# Mutating a minibinder against a DUF3221 protein

The target was a DUF3221 domain-containing protein from Bacillaceae.

Target sequence: MVDFNNIGQIKITNAYTKKEAAQKEKEREKQEEEKKKQSAKEIRFAELNKNPDKHSREFVKYQGEIVQIMENDDSTDNRLAVTKTSYGYDFNDIVYITYDETTPFVDEDKITVYGTIQGSYTYESTADYQTHYLILEAEVIE

Starting binder, the first template: RRRRRFHKTPREQFEELFDLIRRLFRGFRENGGKDVEEFERAARGIFRRHREQMSEDARRLLERLEELFFRLFRRLVSQ

Modelled complex:
């Protein structure tokens, strides 16, 4: 948009137009995120645990209570109890959450996570014992 | 790399167990002490998962703590 009556305003108009474009891009990104969150599947832990590979790459939503959350540099690992009970959450039903950002959350917080199921992961909890976790790669934690 | 992040010492295992049992029991009391069977099932699951991750000495200690916990719990809910 060029105003021939004021040459000095061409630079101001260009800066304003770049600011408007950045704002519209942020709004578009927010709308796309909300649309994706609405598409998320809700899969019971028992169903996921029965056949994790069946659900690999599915985009899902979980709500739960943080059992343990750990922050490393610019990333977060979180063990989340995802099965609601009459008295809170069942700490036997844990999904392991990876996230490439930090969060303000701490242990015991109740959160919602949207992300993609990656399957299962095995680690040694002691020198002679192995533990399996179901892994979710988070895109949104709120 | 990620295998190291999940590893816990025996002390850390007991600390987590105690914390989870405390949180579970608090929720049970706040819900009016209802659904006793559901609570017992969940608590025994927590004890079992931690027993499976411990050495024999630590496991024996945990078994004694579990026995004491449920003996006390049953007295509390019978009142």
């Amino acid at each position: 948009m060029v105003d021939f009556n004021n040459i000095g305003q061409i630079k101001i108009t260009n800066a304003y137009t770049k600011k408007e474009a950045a704002q519209k891009e942020k709004e578009r990104e927010k709308q796309e995120e909300e649309k994706k969150k609405q598409s998320a599947k809700e899969i019971r832990f028992a169903e996921l645990n029965k056949n994790p590979d069946k659900h690999s790459r599915e985009f899902v939503k979980y709500q739960g209570e943080i059992v343990q959350i750990m922050e490393n540099d610019d990333s977060t690992d979180n063990r989340l109890a995802v099965t609601k009970t009459s008295y809170g959450y069942d700490f036997n039903d844990i999904v392991y959450i990876t996230y490439d950002e930090t969060t303000p959350f701490v242990d015991e917080d109740k959160i919602t996570v949207y992300g993609t199921i990656q399957g299962s992961y095995t680690y040694e909890s002691t020198a002679d014992y192995q533990t399996h976790y179901l892994i979710l790669e988070a895109e949104v934690i709120e | 790399r990620r295998r190291r992040r999940f590893h816990k010492t025996p002390r850390e295992q007991f600390e987590e167990l105690f914390d989870l049992i405390r949180r579970l029991f608090r929720g049970f009391r706040e819900n009016g002490g209802k659904d006793v069977e559901e609570f017992e099932r969940a608590a025994r699951g927590i004890f079992r998962r931690h027993r499976e991750q411990m050495s024999e000495d630590a496991r024996r200690l945990l078994e004694r703590l579990e026995e004491l916990f449920f003996r006390l719990f049953r007295r509390l809910v019978s009142q």

None of these binders was made or assayed; all structures and binding effects are computed predictions.

## 1. Ala42Gln

Ala42Gln, in the binder's second helix, was predicted to boost binding. Glutamine kept alanine's backbone hydrogen bond to target Asn92 and also packed against target Asp90. Its longer reach may have helped, as may new contacts from binder Phe28, Lys34 and Asp35 to target Tyr87. This mutant became the template.

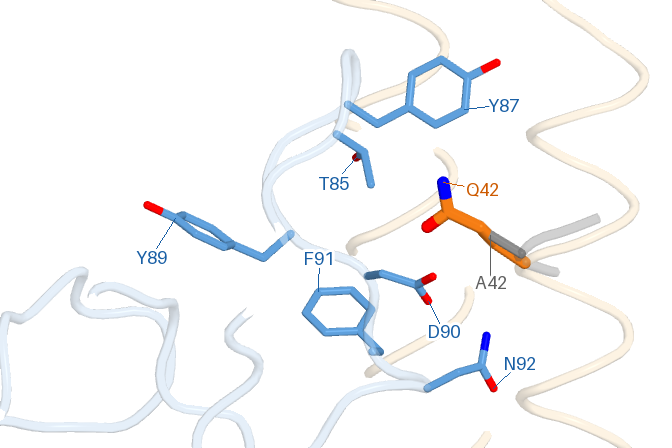
Ala42Gln, with the old side chain in gray, the new in orange, and target residues including Tyr87, Asp90 and Asn92 in blue. Here and below, any dashes link polar atoms that lie close in one sampled model; the discussion ignores those that don't recur across predictions.

## 2. Arg26Met, Asp35Phe, Arg49Gln

With Arg26Met, Asp35Phe and Arg49Gln, predicted binding was weaker. In the first helix, neutral Met26 lost arginine's salt bridge to target Glu108, a plausible cost. Phe35 added packing against target Ser86, while Gln49 hydrogen-bonded to target Asn92 instead of the Phe91 backbone.

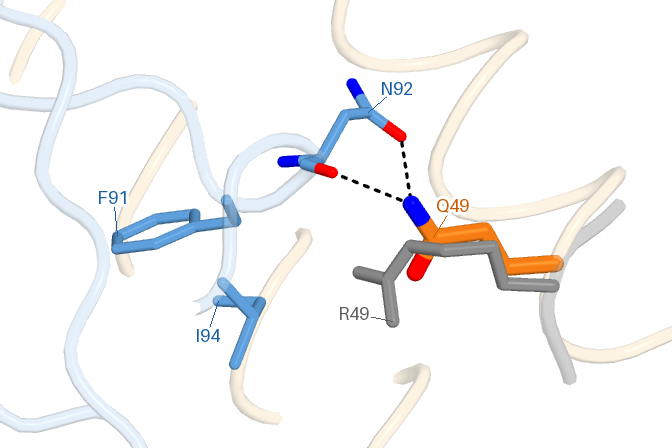
Arg49Gln beside target Phe91, Asn92 and Ile94.

## 3. Arg1Gln, Arg23His, Leu24Val

Together, Arg1Gln, Arg23His and Leu24Val were predicted to diminish binding. In the first helix, His23 reached target Asp107 but lost arginine's salt bridge to Glu65 and hydrogen bond to the Ile66 backbone, probably a poor trade. The binder shifted, and Val24 lay against target Phe91 instead of Tyr87. Neither residue at position 1 made a lasting contact.

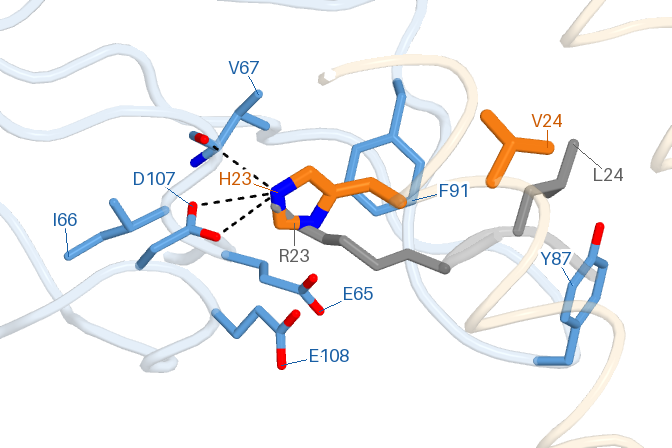
Arg23His and Leu24Val near target Glu65, Tyr87, Phe91 and Asp107.

## 4. Lys8Leu, Ile46Leu, Gln53Glu

Predicted binding was stronger with Lys8Leu, Ile46Leu and Gln53Glu. Leu8, in the N-terminal loop, gave up a hydrogen bond to target Gln68 but removed a positive charge beside target Arg79, perhaps easing repulsion. In the second helix, Leu46 packed against target Asn92 as well as Phe91. Glu53 kept a hydrogen bond to target Tyr123 and exchanged one to Thr131 for contacts with Ser125 and Thr126. Their contributions could not be separated, and all three entered the template.

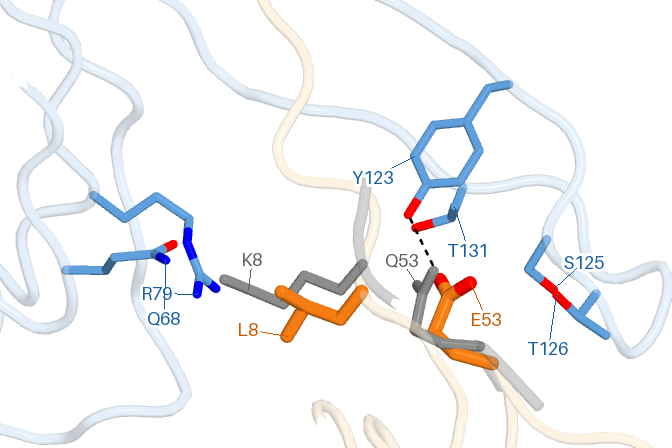
Gln53Glu and Lys8Leu with target Gln68, Arg79, Tyr123 and Ser125.

## 5. Glu52Ala

Glu52Ala, in the second helix, left predicted binding about the same. Alanine lost the packing against target Tyr129 but kept the hydrogen bonds to target Ser125 and Ala127. These came from the binder's backbone, which may explain why the side chain was dispensable. The template retained Glu52.

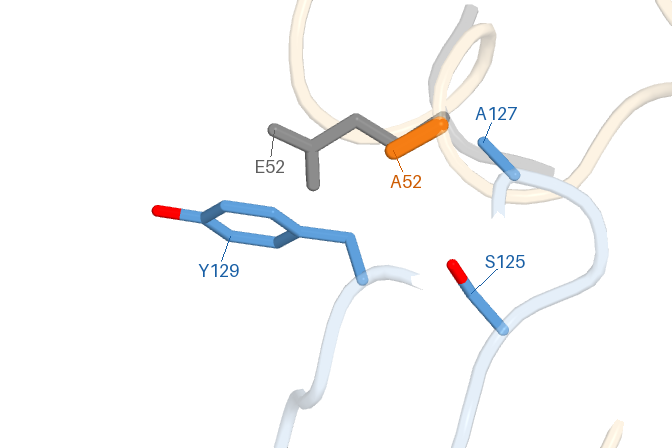
Glu52Ala beside target Ser125, Ala127 and Tyr129.

## 6. Arg23Leu

Arg23Leu made predicted binding far weaker. Leucine still rested against target Phe91 and Glu108, but its hydrocarbon side chain could form neither the salt bridge to Glu65 nor the hydrogen bond to the Ile66 backbone. As the only mutation, it gave good reason to infer that packing could not replace arginine's charged tip here.

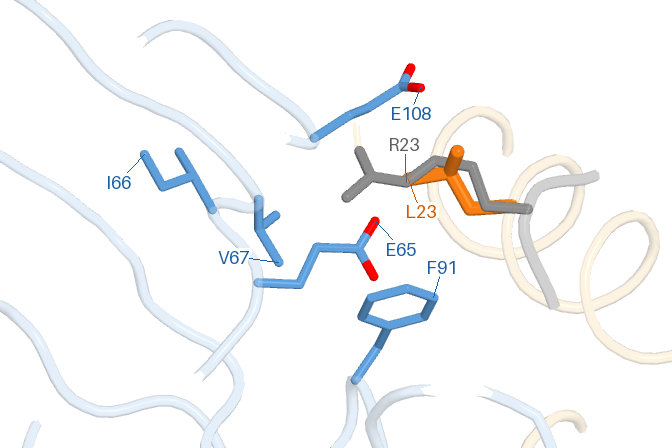
Arg23Leu among target Glu65, Ile66, Phe91 and Glu108.

## 7. Phe6Val, Leu20Ile, Glu53Lys

The combination of Phe6Val, Leu20Ile and Glu53Lys was predicted to diminish binding sharply. The small Val6 lost phenylalanine's aromatic packing against target Tyr96. Lys53 reversed the charge and left target Tyr123, Ser125 and Thr126, merely grazing Tyr129. Ile20 preserved the contacts with target Val67 and Phe91, making the other two mutations likelier causes.

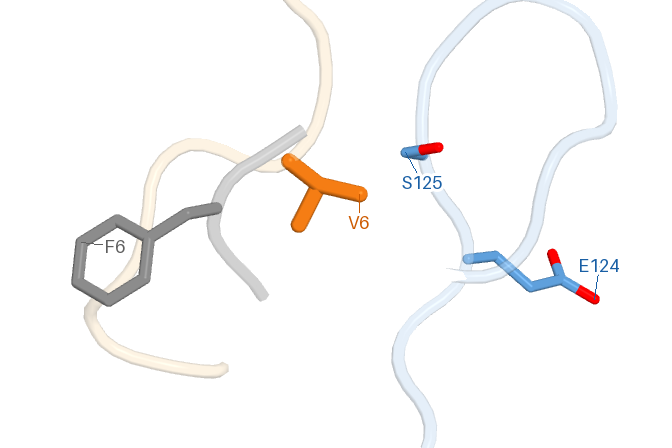
Phe6Val with target Glu124 and Ser125, the old binder overlaid on the new pose.

## 8. Arg3Pro

Predicted binding was essentially unchanged by Arg3Pro. Arginine had no stable partner, whereas proline nestled against target Tyr96, Tyr121 and Ile135. Binder residues 52, 53 and 59 meanwhile lost contacts with target Ser125 or Ala127, possibly cancelling the gain. The mutation was not kept.

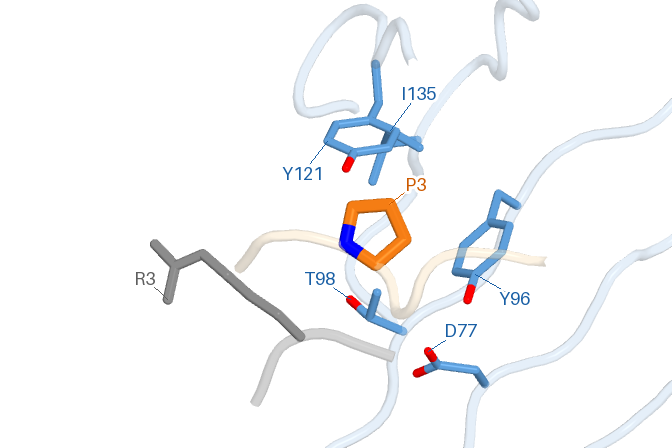
Arg3Pro near target Tyr96, Tyr121 and Ile135, the old binder overlaid on the new pose.

## 9. Phe39Ile, Arg49Thr, Glu53Thr

Phe39Ile, Arg49Thr and Glu53Thr, all in the second helix, gave weaker predicted binding. Ile39 still met target Tyr87, but the short Thr49 hardly reached target Asn92, and Thr53 traded the contacts around target Tyr123 for packing against Tyr129. All three replacements were beta-branched, which may also have suited the helix poorly.

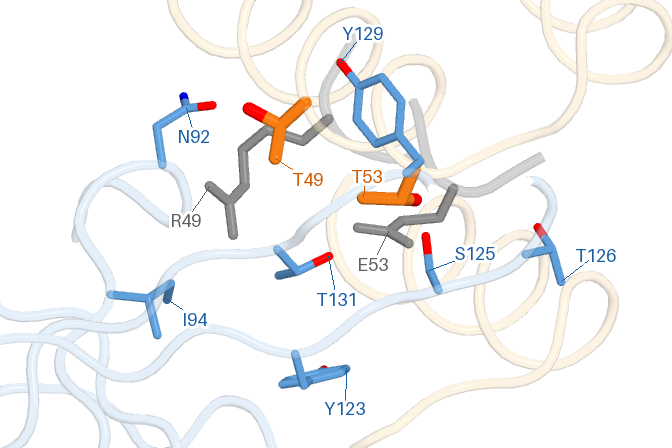
Glu53Thr and Arg49Thr with target Asn92, Tyr123 and Tyr129.

## 10. Arg2Trp, Leu24Ile, Glu53Lys

Introducing Arg2Trp, Leu24Ile and Glu53Lys was predicted to diminish binding. Trp2 swapped a hydrogen bond to target Ser75 for packing against Tyr96 and Tyr121, and Ile24 moved from target Tyr87 to Phe91. Lys53 again lost the hydrogen bond to target Tyr123, and neighboring binder Glu52 lost its backbone bonds to the target, suggesting that this end of the helix had loosened.

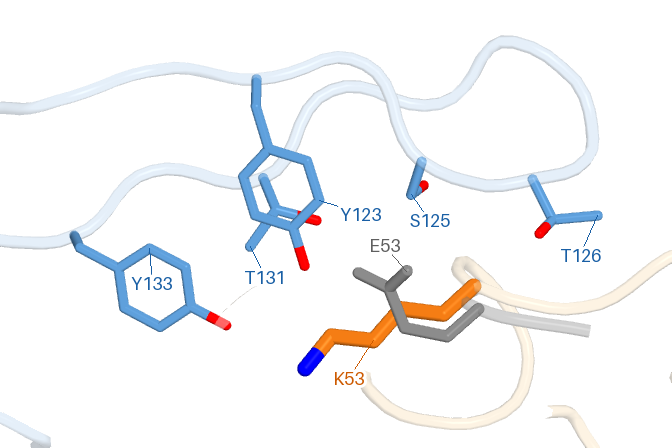
Glu53Lys near target Tyr123, Ser125, Thr126 and Thr131.

## 11. Arg2Tyr, Leu24Gly, Met54Arg

For the mutant carrying Arg2Tyr, Leu24Gly and Met54Arg, predicted binding was weaker. Tyr2 lost the bond to target Ser75, and Arg54 lost methionine's faint contacts. Gly24 had no side chain to press against target Tyr87, from which binder Phe28, Lys34 and Asp35 also disengaged. Glycine's flexibility within a helix may have added to the cost.

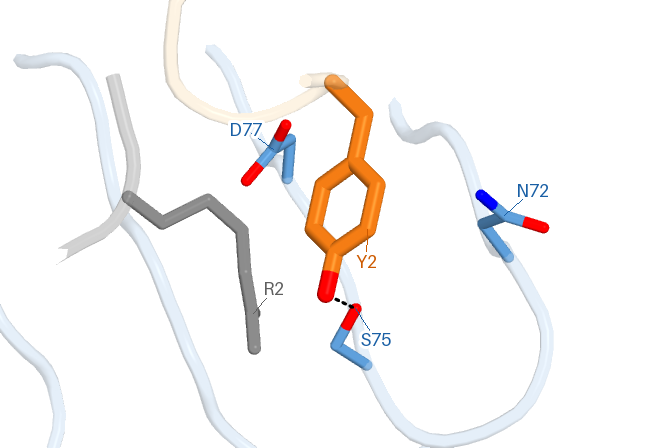
Arg2Tyr with target Asn72, Ser75 and Asp77, the old binder overlaid on the new pose.

## 12. Glu16Gln

Glu16Gln, in the first helix, made little difference to predicted binding. The neutral amide lost the salt bridge to target Arg79, but binder Phe6 and Leu8 gained contacts with that arginine, perhaps compensating. The template stayed as it was.

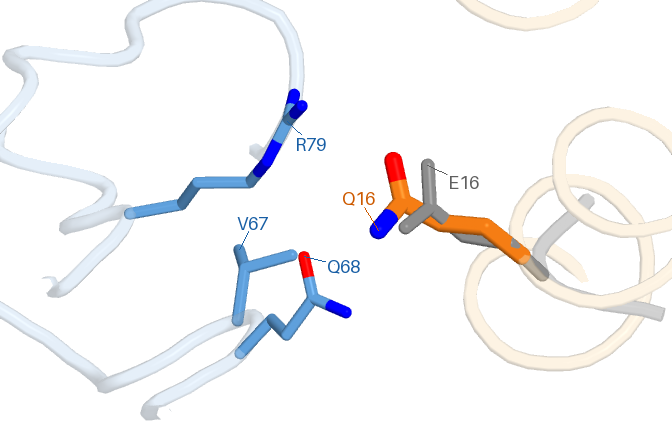
Glu16Gln beside target Val67, Gln68 and Arg79.

## 13. Glu16Leu, Arg49Asn, Glu56Pro

Glu16Leu, Arg49Asn and Glu56Pro were jointly predicted to boost binding. Leu16 also gave up the salt bridge to target Arg79, which again bonded to the backbone of binder Phe6, while binder Arg5 regained a salt bridge to target Asp77. Asn49 replaced packing against target Asn92 with a hydrogen bond. Position 56, in the third helix, stayed out of contact. The new polar contacts may have outweighed losses around target Ser125 and Ala127, though no single mutation could be credited. This mutant became the template.

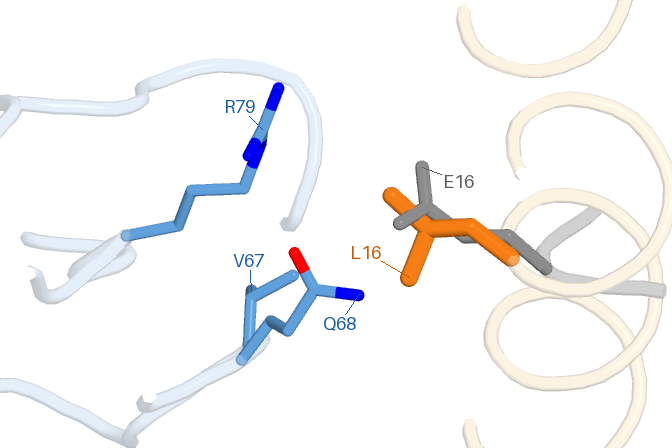
Glu16Leu beside target Val67, Gln68 and Arg79.

## 14. Arg5Thr, Leu20Trp, Glu53Leu

Predicted binding was much weaker with Arg5Thr, Leu20Trp and Glu53Leu. Thr5 lost the salt bridge to target Asp77 and the packing against Thr98, a likely penalty. Trp20 touched target Val67 and Phe91 as leucine had, so the contacts revealed no cost of its bulk. Leu53 packed against target Thr131, which glutamate had only brushed in this template.

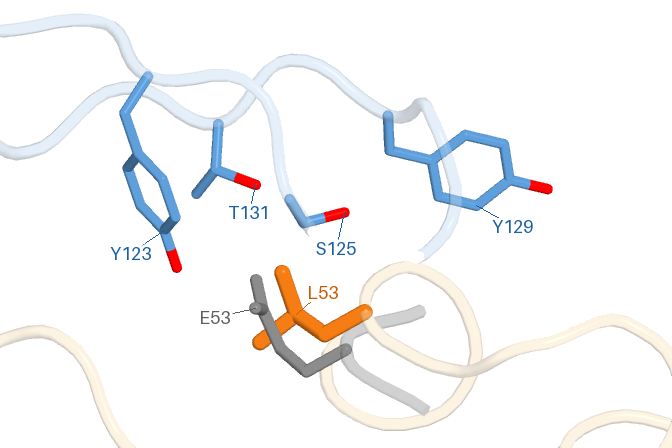
Glu53Leu near target Tyr123, Ser125, Tyr129 and Thr131.

## 15. Arg1Lys, Arg26Ile, Glu38Ala

Arg1Lys, Arg26Ile and Glu38Ala were predicted to diminish binding. Position 1 remained unengaged. Ile26, like methionine earlier, could not form the salt bridge to target Glu108, and Ala38 in the second helix lost most of glutamate's contact with target Tyr87. Either loss could have contributed.

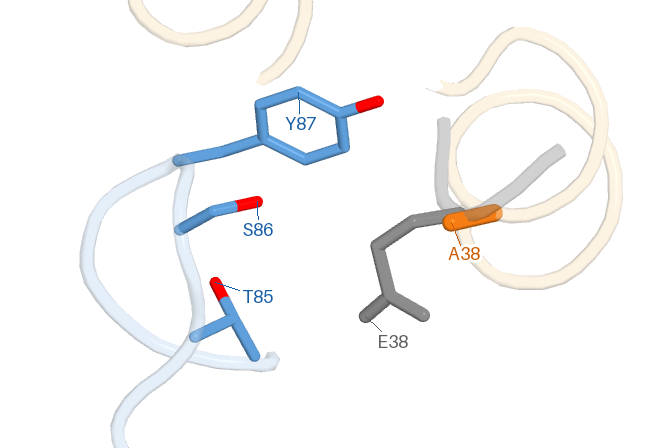
Glu38Ala beside target Thr85, Ser86 and Tyr87.

## 16. Arg5Ile, Arg23Trp, Glu52Thr

With Arg5Ile, Arg23Trp and Glu52Thr, predicted binding came out weaker. Ile5 lost the salt bridge to target Asp77. Trp23 spread across target Val67, Phe91, Asp107 and Glu108, but without arginine's salt bridge or hydrogen bonds. Thr52 gained contacts with target Ser125 and Tyr129, apparently too little to compensate.

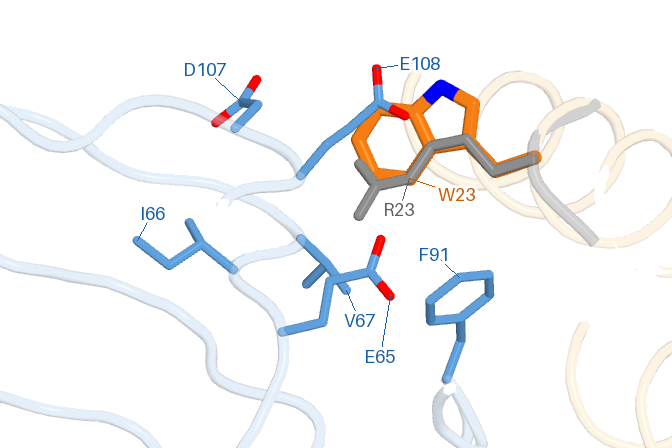
Arg23Trp among target Glu65, Val67, Phe91, Asp107 and Glu108.

## What the target wants from a binder

Mutant 13 was the best design, with a confidently modelled interface and far stronger predicted binding than the start. It carried Lys8Leu, Glu16Leu, Ala42Gln, Ile46Leu, Arg49Asn, Gln53Glu and Glu56Pro.

Final sequence: RRRRRFHLTPREQFELLFDLIRRLFRGFRENGGKDVEEFERQARGLFRNHREEMSPDARRLLERLEELFFRLFRRLVSQ

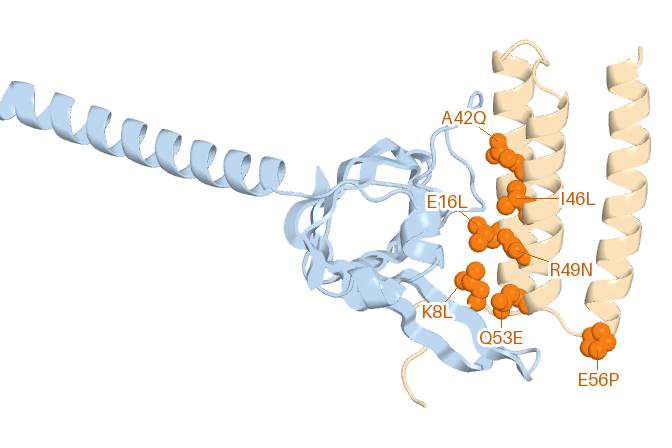
The final complex, with the target in pale blue, the binder in pale orange, and side chains differing from the start as orange spheres.

The predictions favored arginines facing the target's acidic residues. The clearest case was binder Arg23, which paired with target Glu65 and hydrogen-bonded to the adjoining strand's backbone. Binder Arg5 and Arg26, opposite target Asp77 and Glu108, had support only from combined mutations.

The favored models also covered the target's aromatic loop with hydrophobic side chains: binder Leu20 and Leu46 against Phe91, and binder Leu24, Phe28 and Phe39 against Tyr87. Nearby, amides suited binder positions 42 and 49, beside target Asp90 and Asn92, although only Gln42 was shown to improve the prediction alone. In the N-terminal loop, the best design placed aromatic Phe6 against target Tyr96 and uncharged Leu8 beside target Arg79.

Above all, the predictions argued against trading Arg23's polar bonds for packing alone. More tentatively, they disfavored removing the charge at binder positions 5 or 26, shrinking Phe6 or Leu24, and replacing Glu53 with lysine, threonine or leucine.